User: The target is cupin domain-containing protein, from Clostridia.
Target sequence: MIRRKDELTKVVGPIEGGKGNITRELLIEGDELKNQAKVFAKLSVPVGGSVGLHEHNKDYEVYYILSGKGEVLDGDKIVQVNEGDVVYAINTKHYIENIGDEELVFLAVIINL
Starting antibody, heavy and light variable chains: VH: EVQLVESGGGLVQPGGSLRLSCAASGYDIDDGKTNWVRQAPGKGLEWMGWIHLSIDFIIYADSVKGRFTFSLDTSKSTAYLQMNSLRAEDTAVYYCARTLTGGLLAYWGQGTLVTVSS VL: DIQMTQSPSSLSASVGDRVTITCKASQNIDDNLAWYQQKPGKAPKALIYSASKLESGVPYRFSGSGSGTDFTLTISSLQPEDFATYYCQQNNDYPWTFGQGTKVEIK

Predicted starting complex, target first:
């Protein structure tokens, strides 16, 4: 099965109490996730926007940065992330903010443990 | 219009304490980072750290860690800098500043002078 | 900590001169560099962000360049109101650090 980019389900709104409206483009969804993942989506964060502070229990999250400049909470440190970087969050609070002057775009995957 | 106004500076003895205020207007003070920067007379700028309330995180520069505390009162749109165990080398103009894109300190207050002297 | 070193520490120039100030980082900071102008008795004013991007309301005679460890602020035609001290600042890693400043005096 091939899903074309203009056929992706879009969900627009704040995520985890963050700032701004995040566009989520669902790459696979529903039964396609096979109860192995909760999220497999491309996220677009507007300038000054963020995915709010949240914690993973019984799952983990991976971000793969496709474009833009972000800032993340990585354990007890705040770290800048750029295109090509990978964020891995398990058993920790994390957050990502767009600190650039263009849209921050990343792949987000939440895998069940 | 974004504005930041520092207050509470003055003369204090070594070992004393002082609380500075940074009144913010024209934006939501819990949105992003509120920074403190100081400048000793005739010297350069020193970043002291920031508070980011929405992620419940504070970074202190090593020079002030343990002696200085940042806080916010969102109901008053005011940031606070509590300074304890003051030393002569803490004599400076103290600025608060708002971070924008790329870590830029885009908006600054006019500063308030703290003098630590016997 | 990332050390930022500015050159020169001071300079004198005439109105209309091209002025160049350099800033070196002790390690790679990509384009995570800002420039500020501070006039005597005033708070710093942001000029440049992301090494080369001009902040809103800043005159076009100001420009920034560089990436990695070597950065330059240029004033293409110095004006009387450009008498000030200029600071670079890295925002790649915490703690954020400033250069020691460059004082520009008008002849």
């Amino acid at each position: 099965m091939i899903r074309r980019k203009d056929e992706l389900t879009k969900v627009v709104g704040p995520i985890e109490g963050g700032k701004g409206n995040i566009t989520r483009e669902l790459l696979i969804e529903g039964d396609e996730l096979k109860n192995q993942a909760k999220v497999f989506a491309k996220l677009s964060v507007p300038v000054g926007g963020s995915v709010g502070l949240h914690e993973h229990n019984k799952d983990y999250e991976v971000y793969y940065i496709l474009s833009g400049k972000g800032e993340v909470l990585d354990g007890d440190k705040i770290v800048q992330v750029n295109e090509g970087d990978v964020v891995y969050a398990i058993n920790t609070k994390h957050y990502i903010e767009n600190i650039g002057d263009e849209e921050l775009v990343f792949l987000a995957v939440i895998i069940n443990l | 219009e974004v504005q930041l106004v520092e207050s509470g500076g003055g003369l204090v003895q070594p070992g004393g304490s002082l609380r500075l205020s940074c009144a913010a207007s024209g934006y939501d003070i819990d949105d992003g980072k509120t920074n403190w920067v100081r400048q000793a007379p005739g010297k350069g700028l020193e970043w002291m750290g920031w508070i980011h309330l929405s992620i419940d995180f504070i970074i202190y520069a090593d020079s002030v860690k343990g002696r200085f505390t940042f806080s916010l009162d969102t109901s008053k749109s005011t940031a606070y800098l509590q300074m304890n165990s003051l030393r002569a080398e803490d004599t400076a103009v103290y600025y608060c500043a708002r971070t924008l894109t790329g870590g830029l300190l885009a908006y600054w207050g006019q500063g308030t002078l703290v003098t630590v002297s016997s | 900590d990332i050390q930022m070193t500015q050159s020169p520490s001071s300079l004198s120039a005439s109105v209309g001169d091209r002025v160049t100030i350099t800033c070196k980082a002790s390690q790679n900071i990509d384009d995570n560099l800002a420039w500020y102008q501070q006039k005597p008795g005033k708070a710093p004013k942001a000029l440049i962000y992301s090494a080369s991007k001009l902040e809103s309301g800043v005159p076009y005679r100001f420009s920034g360049s560089g990436s990695g460890t070597d950065f330059t602020l240029t004033i293409s035609s110095l004006q009387p109101e450009d008498f000030a001290t200029y600071y670079c600042q890295q925002n790649n890693d915490y703690p954020w650090t400033f250069g020691q400043g460059t004082k520009v005096e008008i002849k």
Residues are numbered sequentially along each chain. Every structure here, and every gain, loss or absence of change in binding, is a computed estimate, not a measurement. Step 1 makes two mutations in the starting design, our first template: heavy D31S + light D31E. Can you tell me whether the pair is predicted to improve or worsen binding to the target?

Advisor: It is predicted to worsen it, so the template stays. Heavy D31, in CDR-H1, lies against the target's K19, and S31 still does, while nearby heavy D28 picks up a salt bridge with K19. Light D31, in CDR-L1, has a salt bridge with the target's K69; E31 has no lasting contact there, and light N32 loses its H-bond to Q80. E keeps the negative charge but is longer, so length may matter at light 31, though the two mutations are not separated.

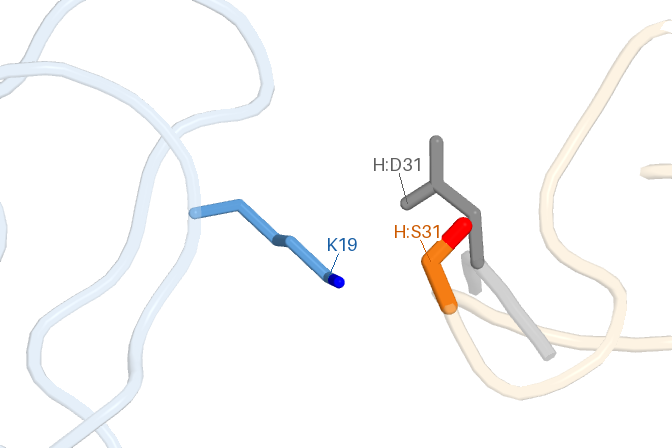
Heavy D31S beside the target's K19, with the old side chain in gray, the new one in orange and target residues in blue. Each close-up shows one of several predicted models, with close polar atoms joined by dashes; the discussion ignores those that don't recur across predictions.

User: Step 2 tries heavy I55E + light K53R on the same template. Is it predicted to favour binding or disfavour it?

Advisor: To disfavour it, strongly, and the template is unchanged. Heavy I55, in CDR-H2, sits against the target's Y95. Light K53, in CDR-L2, packs against D101 and forms a salt bridge with it. With both mutations the modelled complex is too uncertain to show what E55 or R53 touches. R53 keeps the positive charge, whereas E55 puts a charge where a greasy side chain met an aromatic ring. That may be the costlier swap, but the pair can't settle it.

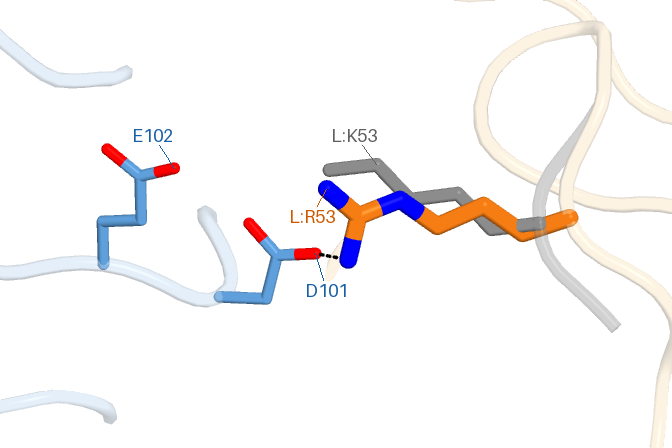
Light K53R, shown with the target's D101 and E102.

User: In step 3 the mutations are light D31E + light Y94F. I would like to ask whether they are bad news for predicted binding.

Advisor: Yes, very bad news by the prediction; the template stands. Light D31 is again the partner of the target's K69. Light Y94, in CDR-L3, H-bonds to E71 and packs on I78. No trustworthy placement emerges for either new side chain. F94 keeps the ring but lacks the hydroxyl, so it could no longer make a side-chain H-bond to E71, which may contribute. Light D31E has now appeared in two losing pairs, but never alone.

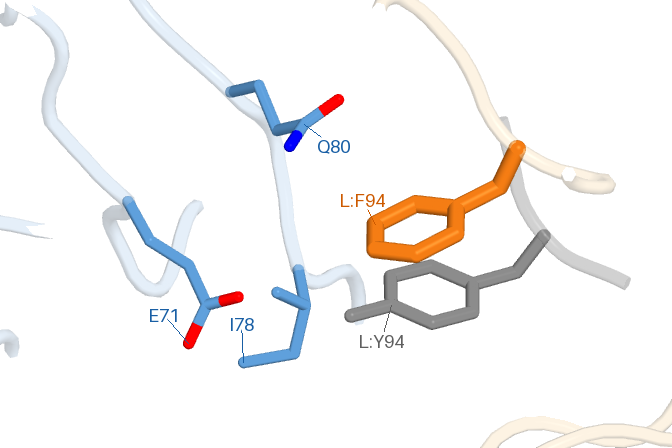
Light Y94F, near the target's E71, I78 and Q80.

User: Step 4 combines heavy F57L + light Y49L + light Y94H. A colleague thinks this variant should bind more poorly than the template. Do the predictions agree?

Advisor: They do: binding is predicted to be far weaker, and the template is kept. Heavy F57, in CDR-H2, covers the target's L73, D76 and I78. Light Y49, a framework residue, H-bonds to D101 and rests against it, and light Y94 contacts E71 and I78. The new contacts can't be read with any confidence. All three mutations remove an aromatic ring or shrink it, and both L residues lack a polar group, so lost contact area is a plausible cause. Which one matters most is unknown.

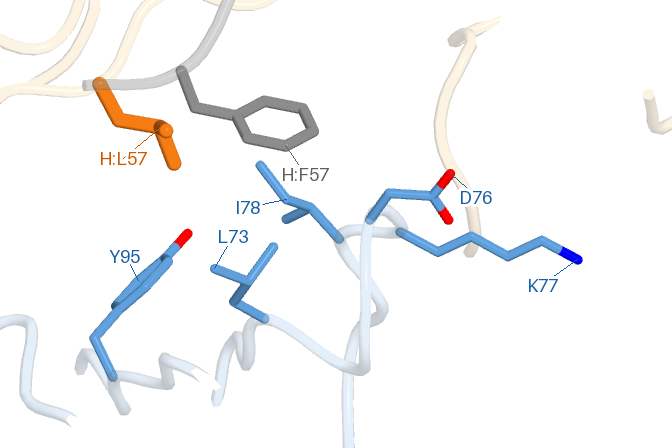
Heavy F57L, with the target's L73, D76, K77, I78 and Y95 drawn.

User: Step 5 is heavy D30S + heavy I55Y. Does the binder bind the target better with these, according to the predictions?

Advisor: No, much worse is the prediction, so nothing carries forward. Heavy D30, in CDR-H1, has only slight contact with the target's K19, so it had little to lose. Heavy I55 is the one lying on Y95. The model gives no dependable position for S30 or Y55. Y is bulkier than I and may not fit the same space, but that remains a guess while the two mutations travel together.

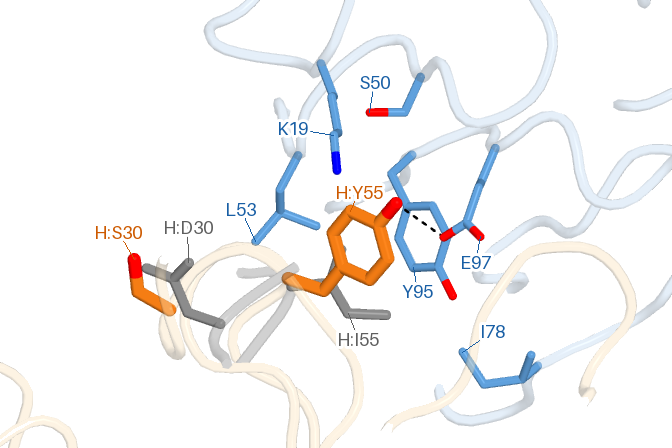
Heavy I55Y and heavy D30S, with the target's K19, S50, L53, I78, Y95 and E97.

User: Step 6 makes heavy F57Y + light N91Y. How does predicted binding shift, if at all?

Advisor: It shifts downward, plainly but not drastically, and the template remains. Heavy Y57 still covers the target's L73, D76 and I78, adds K77, and its side chain H-bonds to the backbone of D76. Light N91, in CDR-L3, hardly meets Q80, and Y91 does no more. The losses lie elsewhere: heavy T101 leaves G100, light N32 loses its H-bond to Q80, and light Y49 loses its H-bond to D101, though light S50 gains one there. Those losses may outweigh the local gain, but the contacts don't show which mutation causes them.

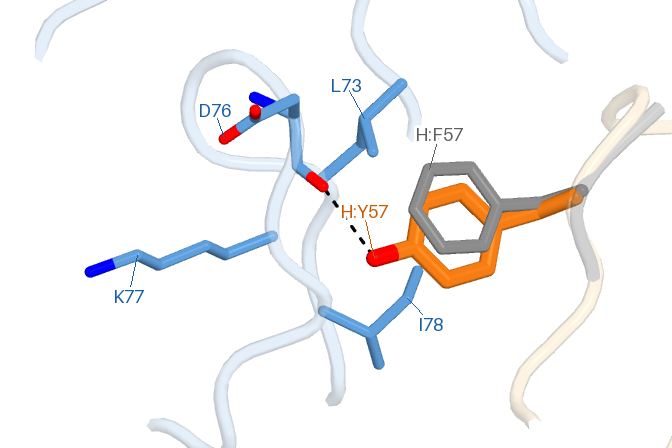
Heavy F57Y against the target's L73, D76, K77 and I78.

User: Step 7 takes heavy I55K + heavy F57K + heavy T101P. Can you tell me whether this is predicted to improve or worsen binding?

Advisor: To worsen it greatly; the template doesn't move. In CDR-H2, I55 meets the target's Y95 and F57 covers L73, D76 and I78. In CDR-H3, T101 packs on G100 and D101. The altered complex is modelled too loosely to assign new contacts. Two lysines replace greasy side chains, and charge is generally a poor match for residues such as L73 and I78. P101 also stiffens its loop, so the blame can't be divided.

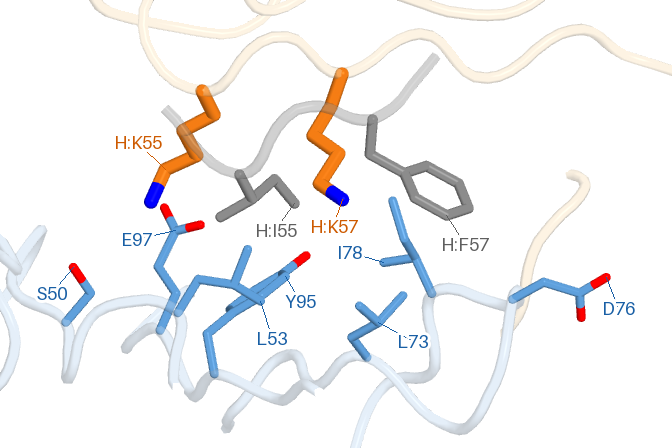
Heavy F57K and heavy I55K, with the target's S50, L53, L73, D76, I78, Y95 and E97.

User: Step 8 brings heavy I55F + light N32Y. Is that predicted to favour binding or disfavour it?

Advisor: To disfavour it by a wide margin, leaving the template as it was. Heavy I55 packs on the target's Y95, while light N32, in CDR-L1, H-bonds to K69 and Q80. Neither F55 nor Y32 gets a reliable position. Both replacements are larger than the originals, so crowding is possible, and Y32 also gives up the amide of N32. The pair doesn't say which change hurts.

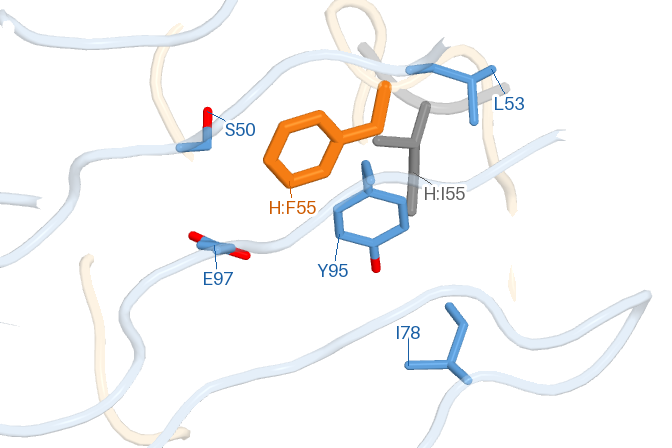
Heavy I55F, with the target's S50, L53, I78, Y95 and E97 nearby.

User: Step 9 is a single mutation, light N92W. Is it bad news for predicted binding?

Advisor: No, it's good news: binding is predicted to improve, and light W92 joins the template. N92, in CDR-L3, makes only slight contact with the target's Q80, whereas W92 packs against it. The likely reason is size, since a broad aromatic side chain can cover more of Q80 than a small amide can. As nothing else changes, the gain belongs to this mutation.

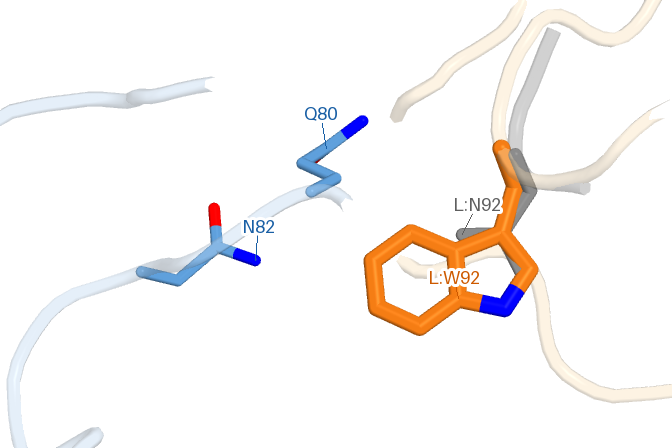
Light N92W, beside the target's Q80 and N82.

User: From that new template, step 10 makes heavy L104G + light W92Y. My colleague expects poorer binding than the template. Is that what is predicted?

Advisor: No, binding is predicted to be comparable, so the template keeps heavy L104 and light W92. L104, in CDR-H3, has no lasting contact with the target, and neither does G104. Light Y92 still packs on Q80, as W92 does. Y is also aromatic, which may be why it serves here, although a small loss and a small gain could be cancelling out.

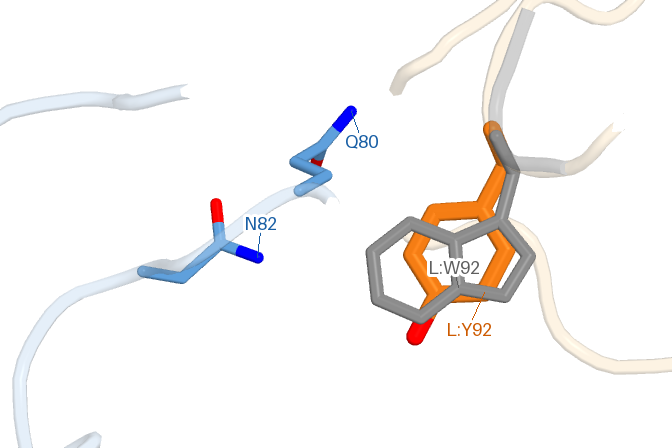
Light W92Y, with the target's Q80 and N82.

User: Step 11 is light D31P alone. Does the binder bind better with it, by the predictions?

Advisor: No, it is predicted to bind far worse, and the template holds. P31 still touches the target's K69, but it has no charge, so the salt bridge made by D31 is gone. Further off, heavy H52 loses its H-bond to E97, light N32 its H-bond to Q80, and light Y49 its H-bond to D101. Losing the negative charge opposite a lysine probably matters, and here no other mutation shares the blame.

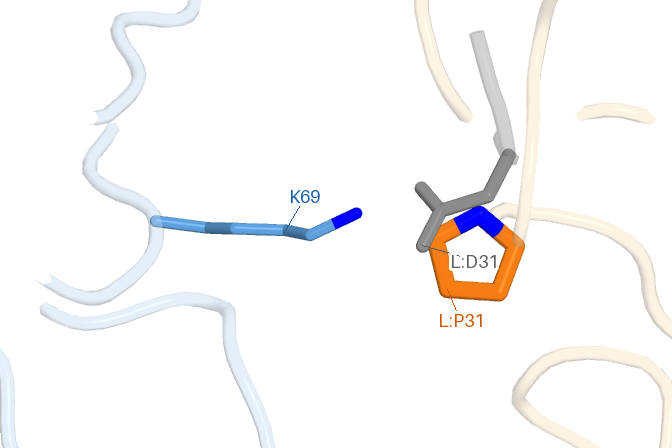
Light D31P, facing the target's K69.

User: Step 12 pairs light D31Y + light S50G. How is binding predicted to shift, if at all?

Advisor: Sharply downward, so the template is retained. Y31 has no lasting contact with the target, and the salt bridge from D31 to K69 disappears. S50, in CDR-L2, only grazes K69, and G50 doesn't hold even that. Light N32 again loses its H-bond to Q80, and light Y49 its H-bond to D101. Y31 is uncharged, like P31, which fits a need for negative charge, though S50G may add to the damage.

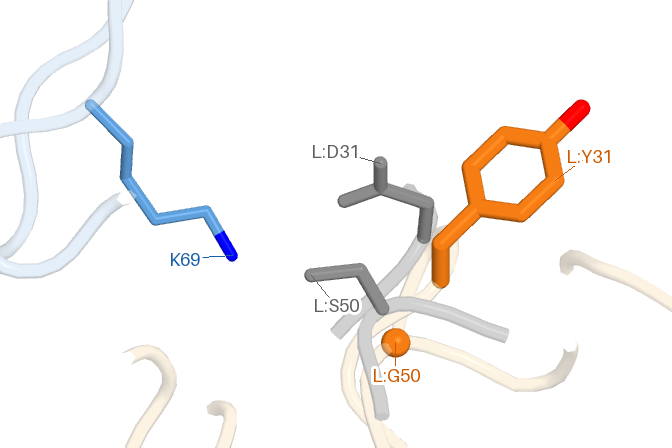
Light D31Y and light S50G, around the target's K69.

User: Step 13 is heavy G102Y. Can you tell me whether it is predicted to improve or worsen binding?

Advisor: Neither; it looks neutral in the predictions, and the template keeps G102. This CDR-H3 residue forms a backbone-to-backbone H-bond with the target's I99, and Y102 preserves it. Y102 also packs on K69, G100 and D101 and H-bonds to D101. In exchange, heavy T101 and light Y49 both stop packing on D101. The new side chain may simply be replacing its neighbours' contacts.

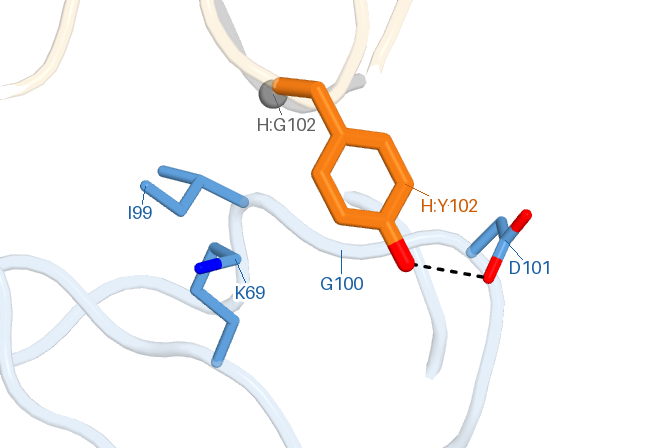
Heavy G102Y, among the target's K69, I99, G100 and D101.

User: Step 14 makes heavy T101I + heavy G103L. Is the pair predicted to favour binding or disfavour it?

Advisor: To favour it, and both mutations enter the template. In CDR-H3, I101 keeps T101's contacts with the target's G100 and D101 and adds V47. G103 has no lasting contact, but L103 packs on I99. Elsewhere, heavy K33 gains a salt bridge with E97, and the backbone of light N91 an H-bond to Q80. Greasy side chains meeting V47 and I99 are a sensible explanation, but the two mutations share the credit.

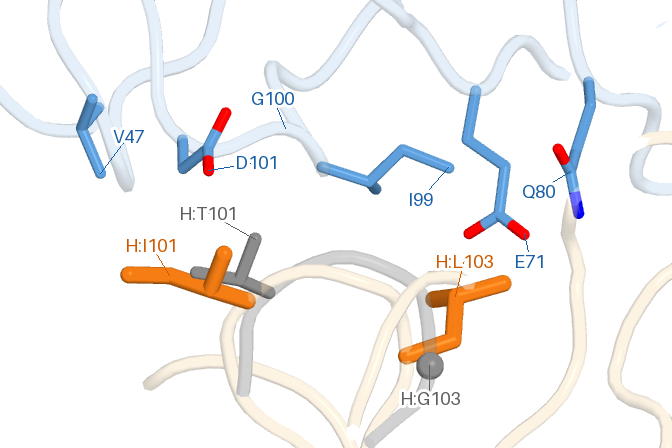
Heavy T101I and heavy G103L, with the target's V47, E71, Q80, I99, G100 and D101.

User: Step 15 adds heavy H52Y + heavy L53A + heavy L100G to that template. Is this bad news for predicted binding?

Advisor: No, good news: binding is predicted to be better, and all three mutations are kept. In CDR-H2, H52 H-bonds to the target's Y95 and E97; Y52 keeps the H-bond to E97 and also packs on it, but loses Y95. L53, in the same loop, and L100, in CDR-H3, have no lasting contact before or after mutation. The backbone of heavy D31 gains an H-bond to K19, while heavy K33 loses its salt bridge with E97, heavy I101 its packing on G100, and light K53 its packing on D101. With gains and losses mixed, the contacts don't fully explain the improvement.

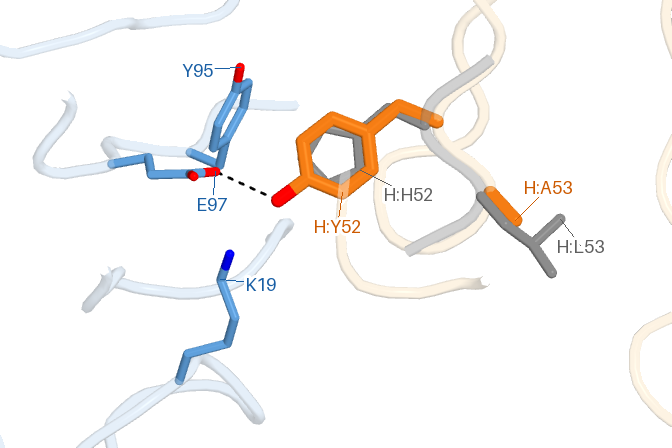
Heavy H52Y and heavy L53A, near the target's K19, Y95 and E97.

User: Which design is the overall best, then?

Advisor: The one from step 15, predicted to bind far better than the starting antibody. It carries heavy H52Y, L53A, L100G, T101I and G103L, plus light N92W.
Final antibody, heavy and light variable chains: VH: EVQLVESGGGLVQPGGSLRLSCAASGYDIDDGKTNWVRQAPGKGLEWMGWIYASIDFIIYADSVKGRFTFSLDTSKSTAYLQMNSLRAEDTAVYYCARTGIGLLLAYWGQGTLVTVSS VL: DIQMTQSPSSLSASVGDRVTITCKASQNIDDNLAWYQQKPGKAPKALIYSASKLESGVPYRFSGSGSGTDFTLTISSLQPEDFATYYCQQNWDYPWTFGQGTKVEIK

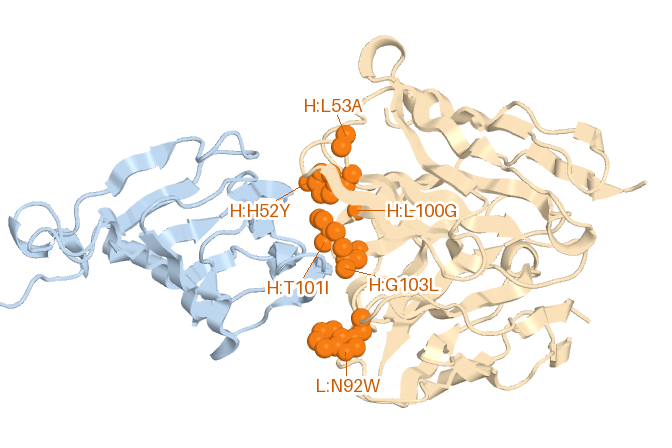
The whole final complex, with the target in pale blue, the binder in pale orange and the changed side chains as orange spheres.

User: What does this target want from a binder?

Advisor: The predictions most clearly favour a negative charge facing the target's K69. Light D31 supplies it; P alone is far worse there, and Y and the longer E lose in combinations. They also favour an aromatic side chain at light 92 over Q80: W helps by itself, and Y looks comparable alongside another mutation.

In CDR-H2, the safest reading is to keep heavy F57 over L73, D76 and I78, and heavy I55 on Y95. L, Y and K fail at 57, and E, Y, K and F at 55, though always in company. Heavy W50 and I59, both on I78, are never tested. Heavy Y52, which reaches E97, arrives in a winning trio, so its own share is unknown.

In CDR-H3, greasy side chains at heavy 101 and 103 suit V47 and I99, again as a pair. Heavy 102 tolerates G or Y, with its backbone H-bond to I99 intact in both.

Keep heavy K33 for its salt bridge with E71, and light K53 and Y49 for D101; K33 is untested, and the other two are changed only within losing sets. Light N32 and Y94 call for the same caution. What to avoid, on these predictions, is losing the charge at light 31, and probably placing charge or extra bulk at heavy 55.